Reading the interface of a minibinder for a Nudix hydrolase

The surface this binder covers is a patch of strands and flanking loops on a Nudix hydrolase domain-containing protein from Alphaproteobacteria. It mixes exposed aromatic rings with charged side chains, and the binder is a 72-residue miniprotein with four helices.

Target sequence: MTNRPIRLAVRGVLLQGDRLLLVNAWPGGVSDLWCAPGGGVEKGQSLPDNLAREIMEECGLSVTVGAPCLVNEFHNPSDGFHQVEIFFRCQLTSALPPAWTDPEGVVTKRRFFSRDEVQRLHLKPDSLRHIPWSDAIAYDALELLTK

Starting binder sequence: MKLTEEEKKVLRALAKQASLYSDGPFNEFTVLAAVPDVGFTKKNKKIYDDIVIRAAKEYGLEGFFKLLEEFR

Computed backbone of the complex, before any changes:
Amino acid sequence: MTNRPIRLAVRGVLLQGDRLLLVNAWPGGVSDLWCAPGGGVEKGQSLPDNLAREIMEECGLSVTVGAPCLVNEFHNPSDGFHQVEIFFRCQLTSALPPAWTDPEGVVTKRRFFSRDEVQRLHLKPDSLRHIPWSDAIAYDALELLTK
Amino acid sequence: MKLTEEEKKVLRALAKQASLYSDGPFNEFTVLAAVPDVGFTKKNKKIYDDIVIRAAKEYGLEGFFKLLEEFR
């Protein structure tokens, strides 16, 4: 068994009004999986700085990064993949550009979703269905990857 | 699927990065973790996106993972 690192990532919980920012996990709409914007942590920068950079790169948005609100842990026992994601509440510091939601005329890359819409999405982690609209701080157990 | 040498270089980099995270066959969790960690240039990220779209259309995402295994 090879000694594999635990991957550390950061994710943004960004509400505009009551709507949550999500990004598609895969390019070109090849999958319907939505997730929070963010990515892997680079050494030498704080978690908030990593997150602000990732949100700018992925979404073209400037944010302030507030308090952490969710820790999600993925562990696949069969292949040893192990990831910890820390979610931070964020606030926009800039206005949305006019074409932000649909920068190429196709609404499959990134979007603000209402709470009702979020309930119907293929979405990871499941706690994104309630944490953004509460004051809670939570830990998600590993999502079970059986079979 | 026919790949240019430049496309093959992108897949080799991705396969190398994804191999750091797991012992098993590539899957959506390991690949999605690896993509941002490769450090793709803007150009190479577009090459990656185009490969995924083409492969998924022809073979599905599972087929893309199998294609990537050839570059492990």

At the start, the binder's first helix and the loop after it meet target R4, R7, D79 and F81. Its second helix runs past target F81, R7 and W26, while the third and fourth lie against the target loop from W26 to V30.

All structures and outcomes here are computed, not measured, with each effect taken from a comparison of predicted complexes. Every trial modifies the reference, meaning the best design so far, and is judged against it. Substitutions are always in the binder.

Problem 1. What does A13->L, in the first helix, do to the design?

Solution. It ranks about level with the reference and is not kept. Neither alanine nor leucine makes a steady contact with the target, so the added hydrophobic bulk apparently has nothing to work on.

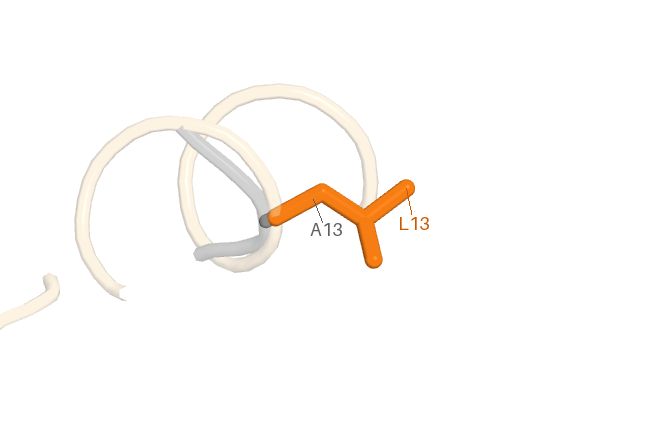
A13->L, with no target residue near enough to draw; close-ups show the old side chain in gray, the new in orange and target residues in blue. In every panel, a dashed line is a polar contact in that particular model; the description keeps to bonds found in a majority of the models.

Problem 2. How does Y21->D, later in the same helix, compare?

Solution. It is predicted to bind more weakly. The tyrosine rests against target R7 and F81. Aspartate still touches both and adds a salt bridge to R7, and binder S22 gains a hydrogen bond to target D79, but binder F29 loses contact with F81. A broad ring probably suits the arginine and phenylalanine better than a small charge does, even a complementary one.

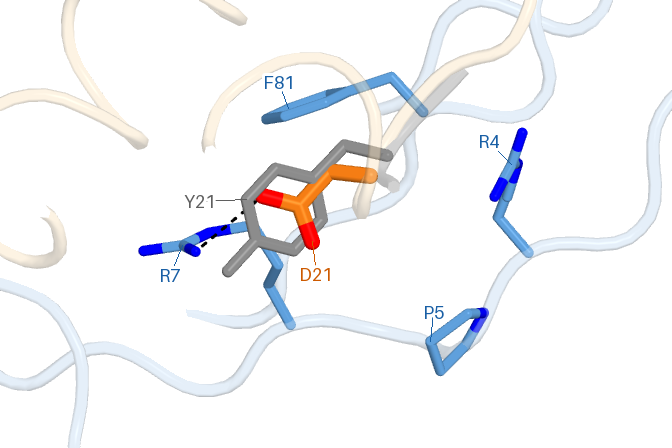
Y21->D with target R4, P5, R7 and F81.

Problem 3. What follows from combining T30->W, D49->E and L61->F, in the second, third and fourth helices?

Solution. The variant scores below the reference. At binder position 30, tryptophan extends the contact from target F81 to N76, D79 and L145. Glutamate stays against target P27, and phenylalanine reaches target V30 and S31 as well as W26. However, binder N27 loses its hydrogen bond to target D79, and binder F29 leaves F81. The larger side chains may displace their neighbours, though no single substitution can be blamed.

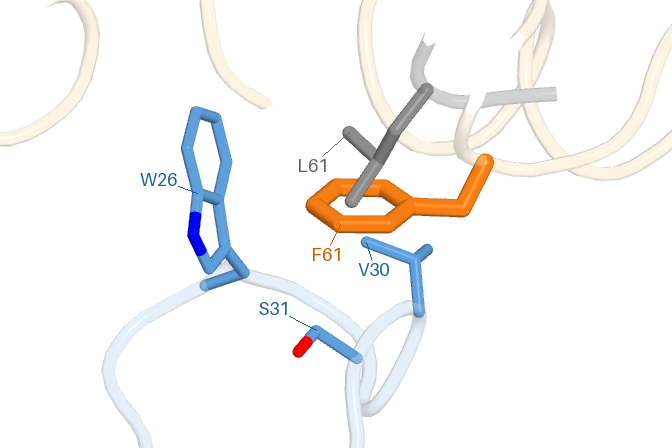
L61->F with target W26, V30 and S31.

Problem 4. How does the binder fare with S19->G in the first helix, D23->E in the following loop and V52->F in the third helix?

Solution. It ranks far lower, and the prediction cannot place it reliably on the target. In the reference, binder S19 makes a backbone hydrogen bond to target R4, binder D23 pairs with R4's charge and bonds to the backbone of target D79, and binder V52 sits against target W26 and P27. Extra flexibility, a longer acid or a crowding ring could each be responsible.

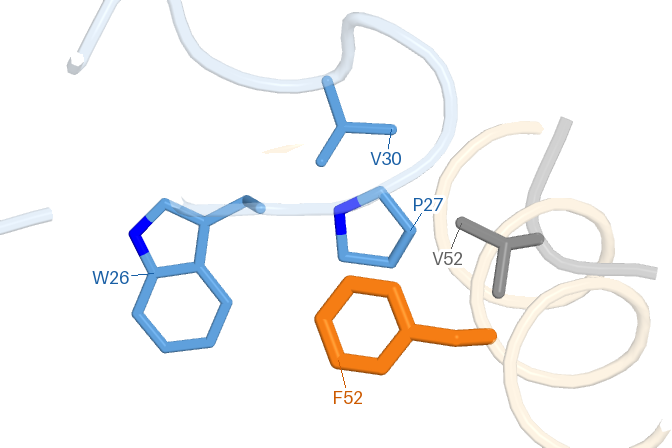
V52->F with target W26, P27 and V30.

Problem 5. What is the effect of Y48->A in the third helix?

Solution. Predicted affinity is essentially unchanged, and the reference stays. The tyrosine only grazes target W26, and alanine has no steady contact. This ring seems to contribute little despite lying near the interface.

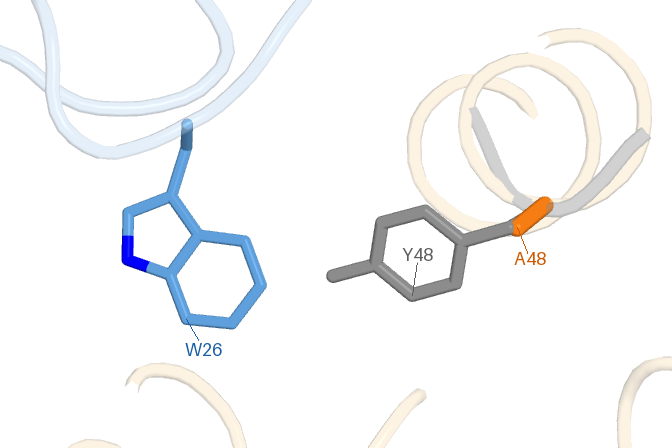
Y48->A with target W26.

Problem 6. What happens with F29->S in the second helix, F40->L in the loop after it and D49->N in the third helix?

Solution. Together they are expected to enhance affinity, and all three enter the reference. Serine keeps the contact with target F81 but gives up those the phenylalanine made with F74 and L145. Position 40 has no steady target contact before or after, and asparagine lies against target P27 as aspartate did. Binder F64 newly meets target W26. A smaller residue at 29 or the loss of charge at 49 might let the binder settle better, but the credit belongs to the set.

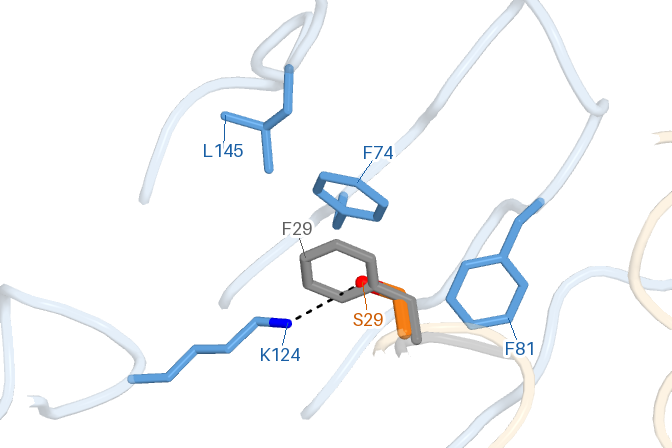
F29->S with target F74, F81, K124 and L145.

Problem 7. Where does S19->E, in the first helix, leave the design?

Solution. It ranks lower and is dropped. The backbone hydrogen bond to target R4 survives, and binder N49 picks up a contact with target V107, so the contacts do not explain the decline. Although arginine is nearby, the glutamate forms no salt bridge.

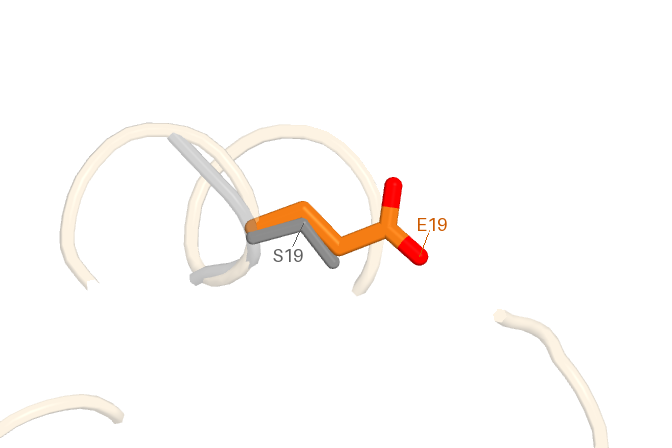
S19->E, with no target residue near enough to draw.

Problem 8. What comes of L20->N in the first helix, S22->H in the next loop and I53->Y in the third helix?

Solution. The design scores far below the reference, with no dependable binding arrangement. Before the change, binder L20 and S22 make backbone hydrogen bonds to target R4, S22 also bonds to target D79, and binder I53 lies on target P27 and G28. Rings at 22 and 53 may be too large for these close approaches, but their effects cannot be separated from that of the asparagine.

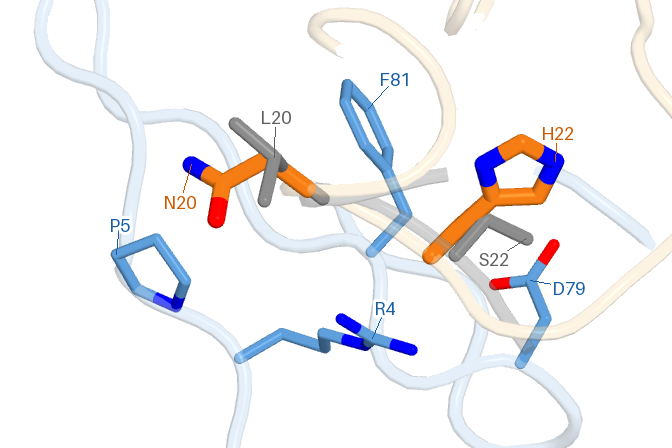
S22->H and L20->N with target R4, P5, D79 and F81.

Problem 9. How does L20->N do alongside A33->M in the second helix and V52->R in the third?

Solution. This variant also ranks far lower, and its position on the target is uncertain. In the reference, binder A33 tucks against target R7 and F81 and makes a backbone hydrogen bond to R7. Methionine may not fit there, and arginine would bring a long, charged chain to the spot where valine meets target W26 and P27. L20->N is common to this trial and the previous one, but neither isolates it.

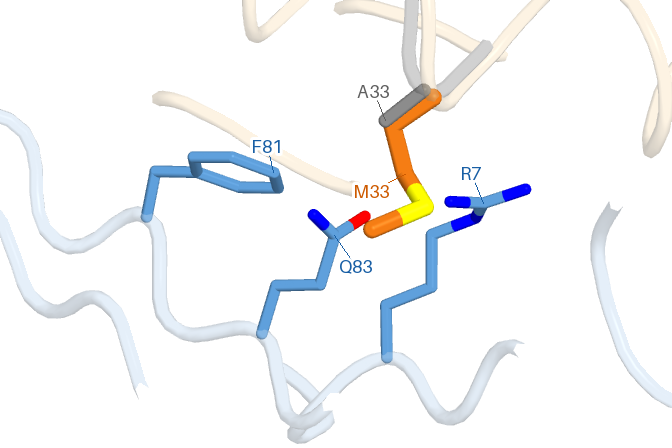
A33->M, laid onto the reference pose, with target R7, F81 and Q83.

Problem 10. What does A56->L do in the third helix?

Solution. It is predicted to bind much more weakly. Alanine touches target V30, whereas leucine reaches both V30 and W26, and binder K57 also meets V30. Across the interface, though, binder S22 loses its backbone hydrogen bond to target R4. The likely reading is that the larger side chain acts as a wedge and shifts the binder, at a cost the added contacts cannot repay.

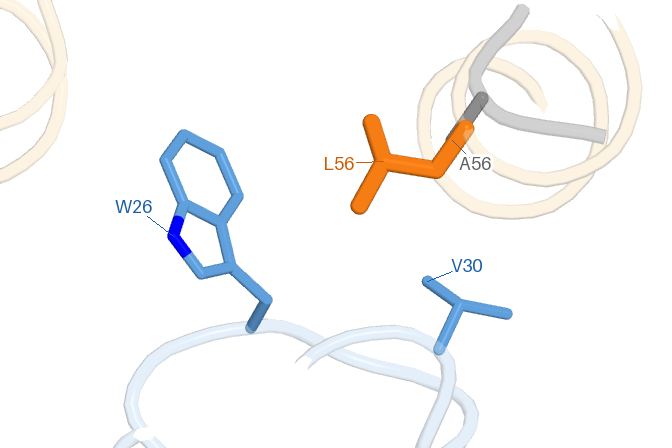
A56->L with target W26 and V30.

Problem 11. How does L61->M, in the fourth helix, compare?

Solution. It is expected to reduce affinity. Methionine meets target W26 and V30 just as leucine does, and binder S29 gains a contact with target F74, but binder F64 comes away from W26. The longer, more flexible chain may disturb the hydrophobic cluster around that tryptophan.

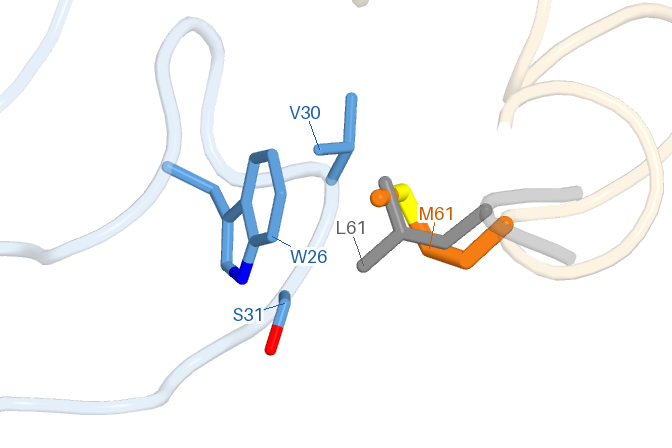
L61->M with target W26, V30 and S31.

Problem 12. What results from S22->D and D23->E in the first loop, together with I53->W in the third helix?

Solution. The variant falls far below the reference in rank, and no trustworthy complex emerges. The original serine and aspartate tie the binder loop to target R4 and D79, while the isoleucine covers target P27 and G28. An acid at 22 could repel D79, glutamate could overshoot R4, and tryptophan could crowd the target loop. These remain untested possibilities.

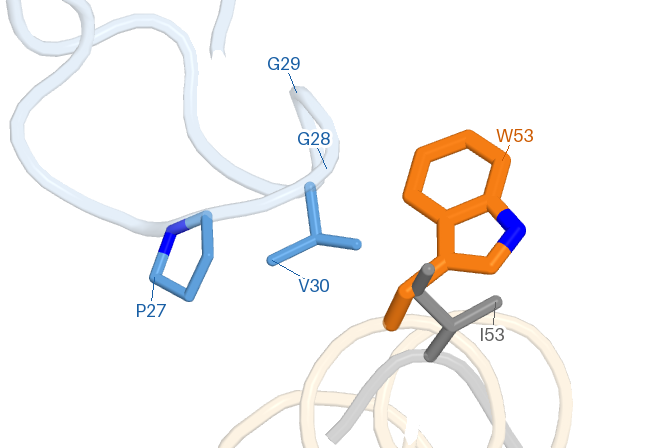
I53->W with target P27, G28, G29 and V30.

Problem 13. What is the effect of P36->E in the second helix?

Solution. It is predicted to bind more tightly and is carried into the reference. Proline only brushes target R7, whereas glutamate forms salt bridges with target R7 and R11 and rests against G39. Binder E28 also gains a salt bridge to target K124, while binder A33 loses its backbone hydrogen bond to R7. The gain plausibly comes from an acid long enough to reach both arginines, and removing proline may also ease the helix.

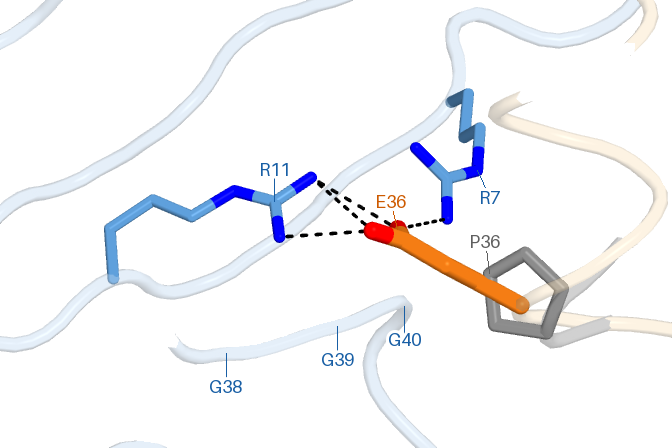
P36->E with target R7, R11, G38, G39 and G40.

Problem 14. How does the design respond to L61->Y in the fourth helix?

Solution. It scores below the reference. Tyrosine keeps the contact with target W26 but trades V30 for S31. Binder I53 also loses target V30, although binder V52 gains it and binder D23 picks up target T2. As with methionine, a side chain longer than leucine seems to rearrange the local packing unfavourably.

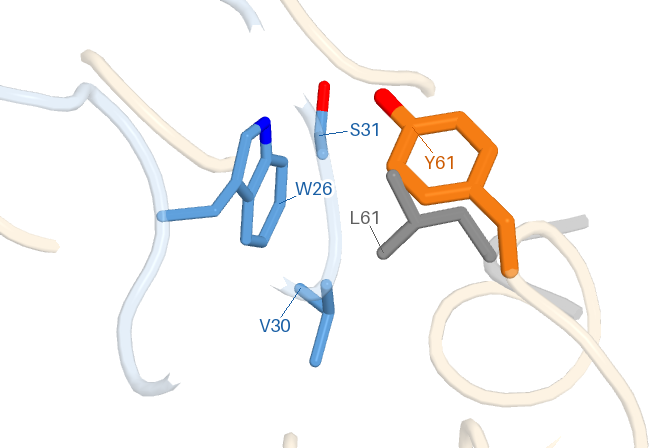
L61->Y with target W26, V30 and S31.

Problem 15. What happens when A33->I and E36->D, in the second helix, accompany I53->G in the third?

Solution. The set is expected to reduce affinity sharply. Isoleucine at 33 still meets target R7 and F81. The shorter acid at 36 keeps the salt bridge to R7 and bonds to the backbone of target G40, but it loses R11 and sits near the like charge of target E54. Glycine at 53 gives up target P27 and G28 and hardly reaches V30. Binder Y21 also leaves R7, and binder S22 and D23 lose their backbone bonds to target R4 and D79. The damage is widespread and cannot be assigned to one substitution.

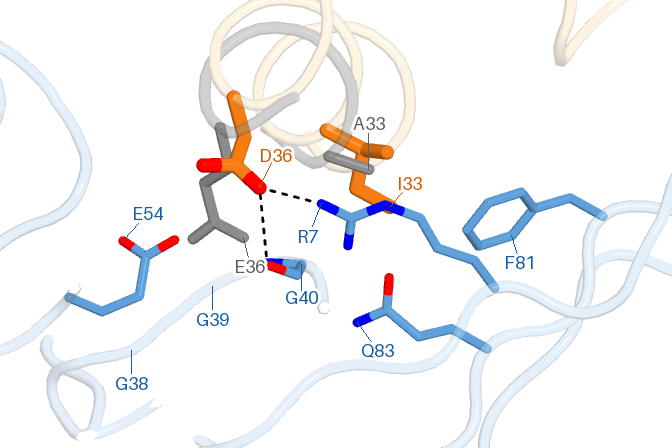
E36->D and A33->I with target R7, G38, G39, G40, E54, F81 and Q83.

Problem 16. What do L20->S in the first helix and L32->M and E36->R in the second do together?

Solution. They rank far lower than the reference. Serine loses the backbone hydrogen bond to target R4, while methionine keeps target A25 and W26 and adds L33. Arginine finds a salt bridge with target E58 and a hydrogen bond to the backbone of G38, but it gives up the bridges to R7 and R11 and puts positive charge beside R11. Charge reversal is a plausible cause, though the other substitutions may share in it.

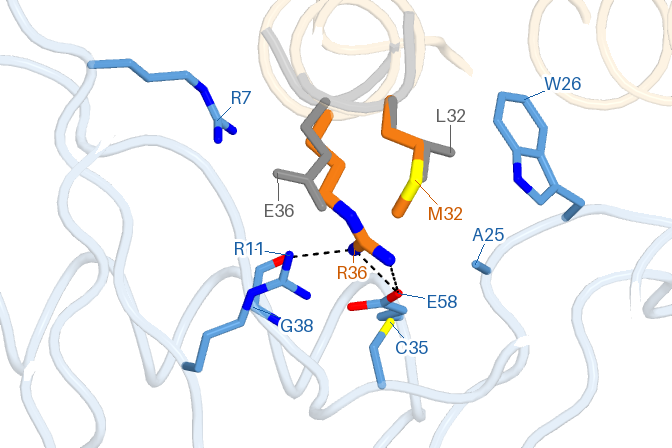
E36->R and L32->M with target R7, R11, A25, W26, C35, G38 and E58.

Problem 17. How does L61->V, in the fourth helix, fare?

Solution. It ranks about the same as the reference and is not adopted. Valine keeps target W26 but no longer touches V30, and binder I53 loses target P27 and V30. Those contacts appear dispensable in this setting. Position 61 seems to tolerate shrinking to valine better than growing to methionine or tyrosine.

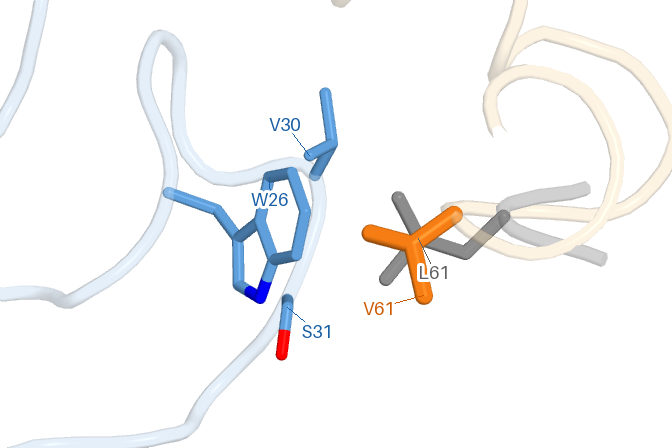
L61->V with target W26, V30 and S31.

The best design overall comes from trial 13 and carries F29->S, P36->E, F40->L and D49->N. It ranks far higher than the starting binder, and its interface is predicted with confidence.

Final binder sequence: MKLTEEEKKVLRALAKQASLYSDGPFNESTVLAAVEDVGLTKKNKKIYNDIVIRAAKEYGLEGFFKLLEEFR

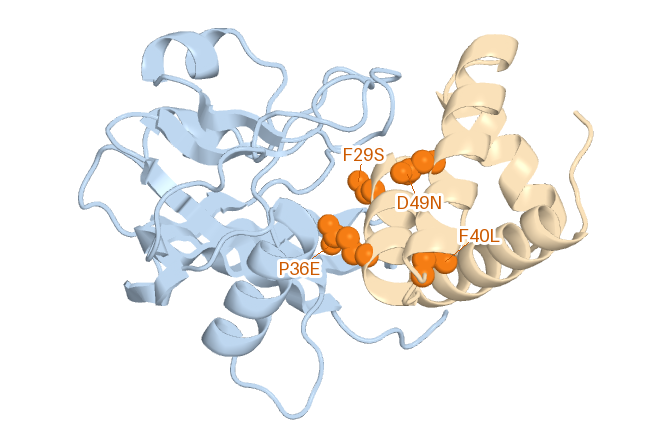
The final complex, with the target in pale blue, the binder in pale orange and side chains that differ from the start as orange spheres.

The predictions favor a binder that answers the target's arginines with well-placed acids. Glutamate at binder position 36, reaching target R7 and R11, has the clearest support. Binder D37 also pairs with R7, and binder E28 with target K124. Binder residues 19 to 23 hold target R4 and D79 largely through backbone hydrogen bonds, helped by the charge of D23, and binder N27 adds a bond to D79. Acids are not welcome everywhere: binder position 21 prefers tyrosine against target R7 and F81, and position 19 prefers serine to glutamate.

Around target F81, the favored design also places the small side chains of binder S29, T30 and A33. Around the target loop from W26 to V30, it uses the aliphatic binder residues V31, L32, V52, I53, A56 and L61, with F64 and F65 against the tryptophan. Position 56 does better with alanine than leucine, and position 61 with leucine or valine than methionine or tyrosine. Combinations with larger residues at 33, 52 or 53, or with aspartate or arginine at 36, all rank far lower, so these warrant caution even though none is tested alone. Above all, the predictions argue against adding bulk where the surfaces already meet, since new contacts there often come at the cost of others elsewhere.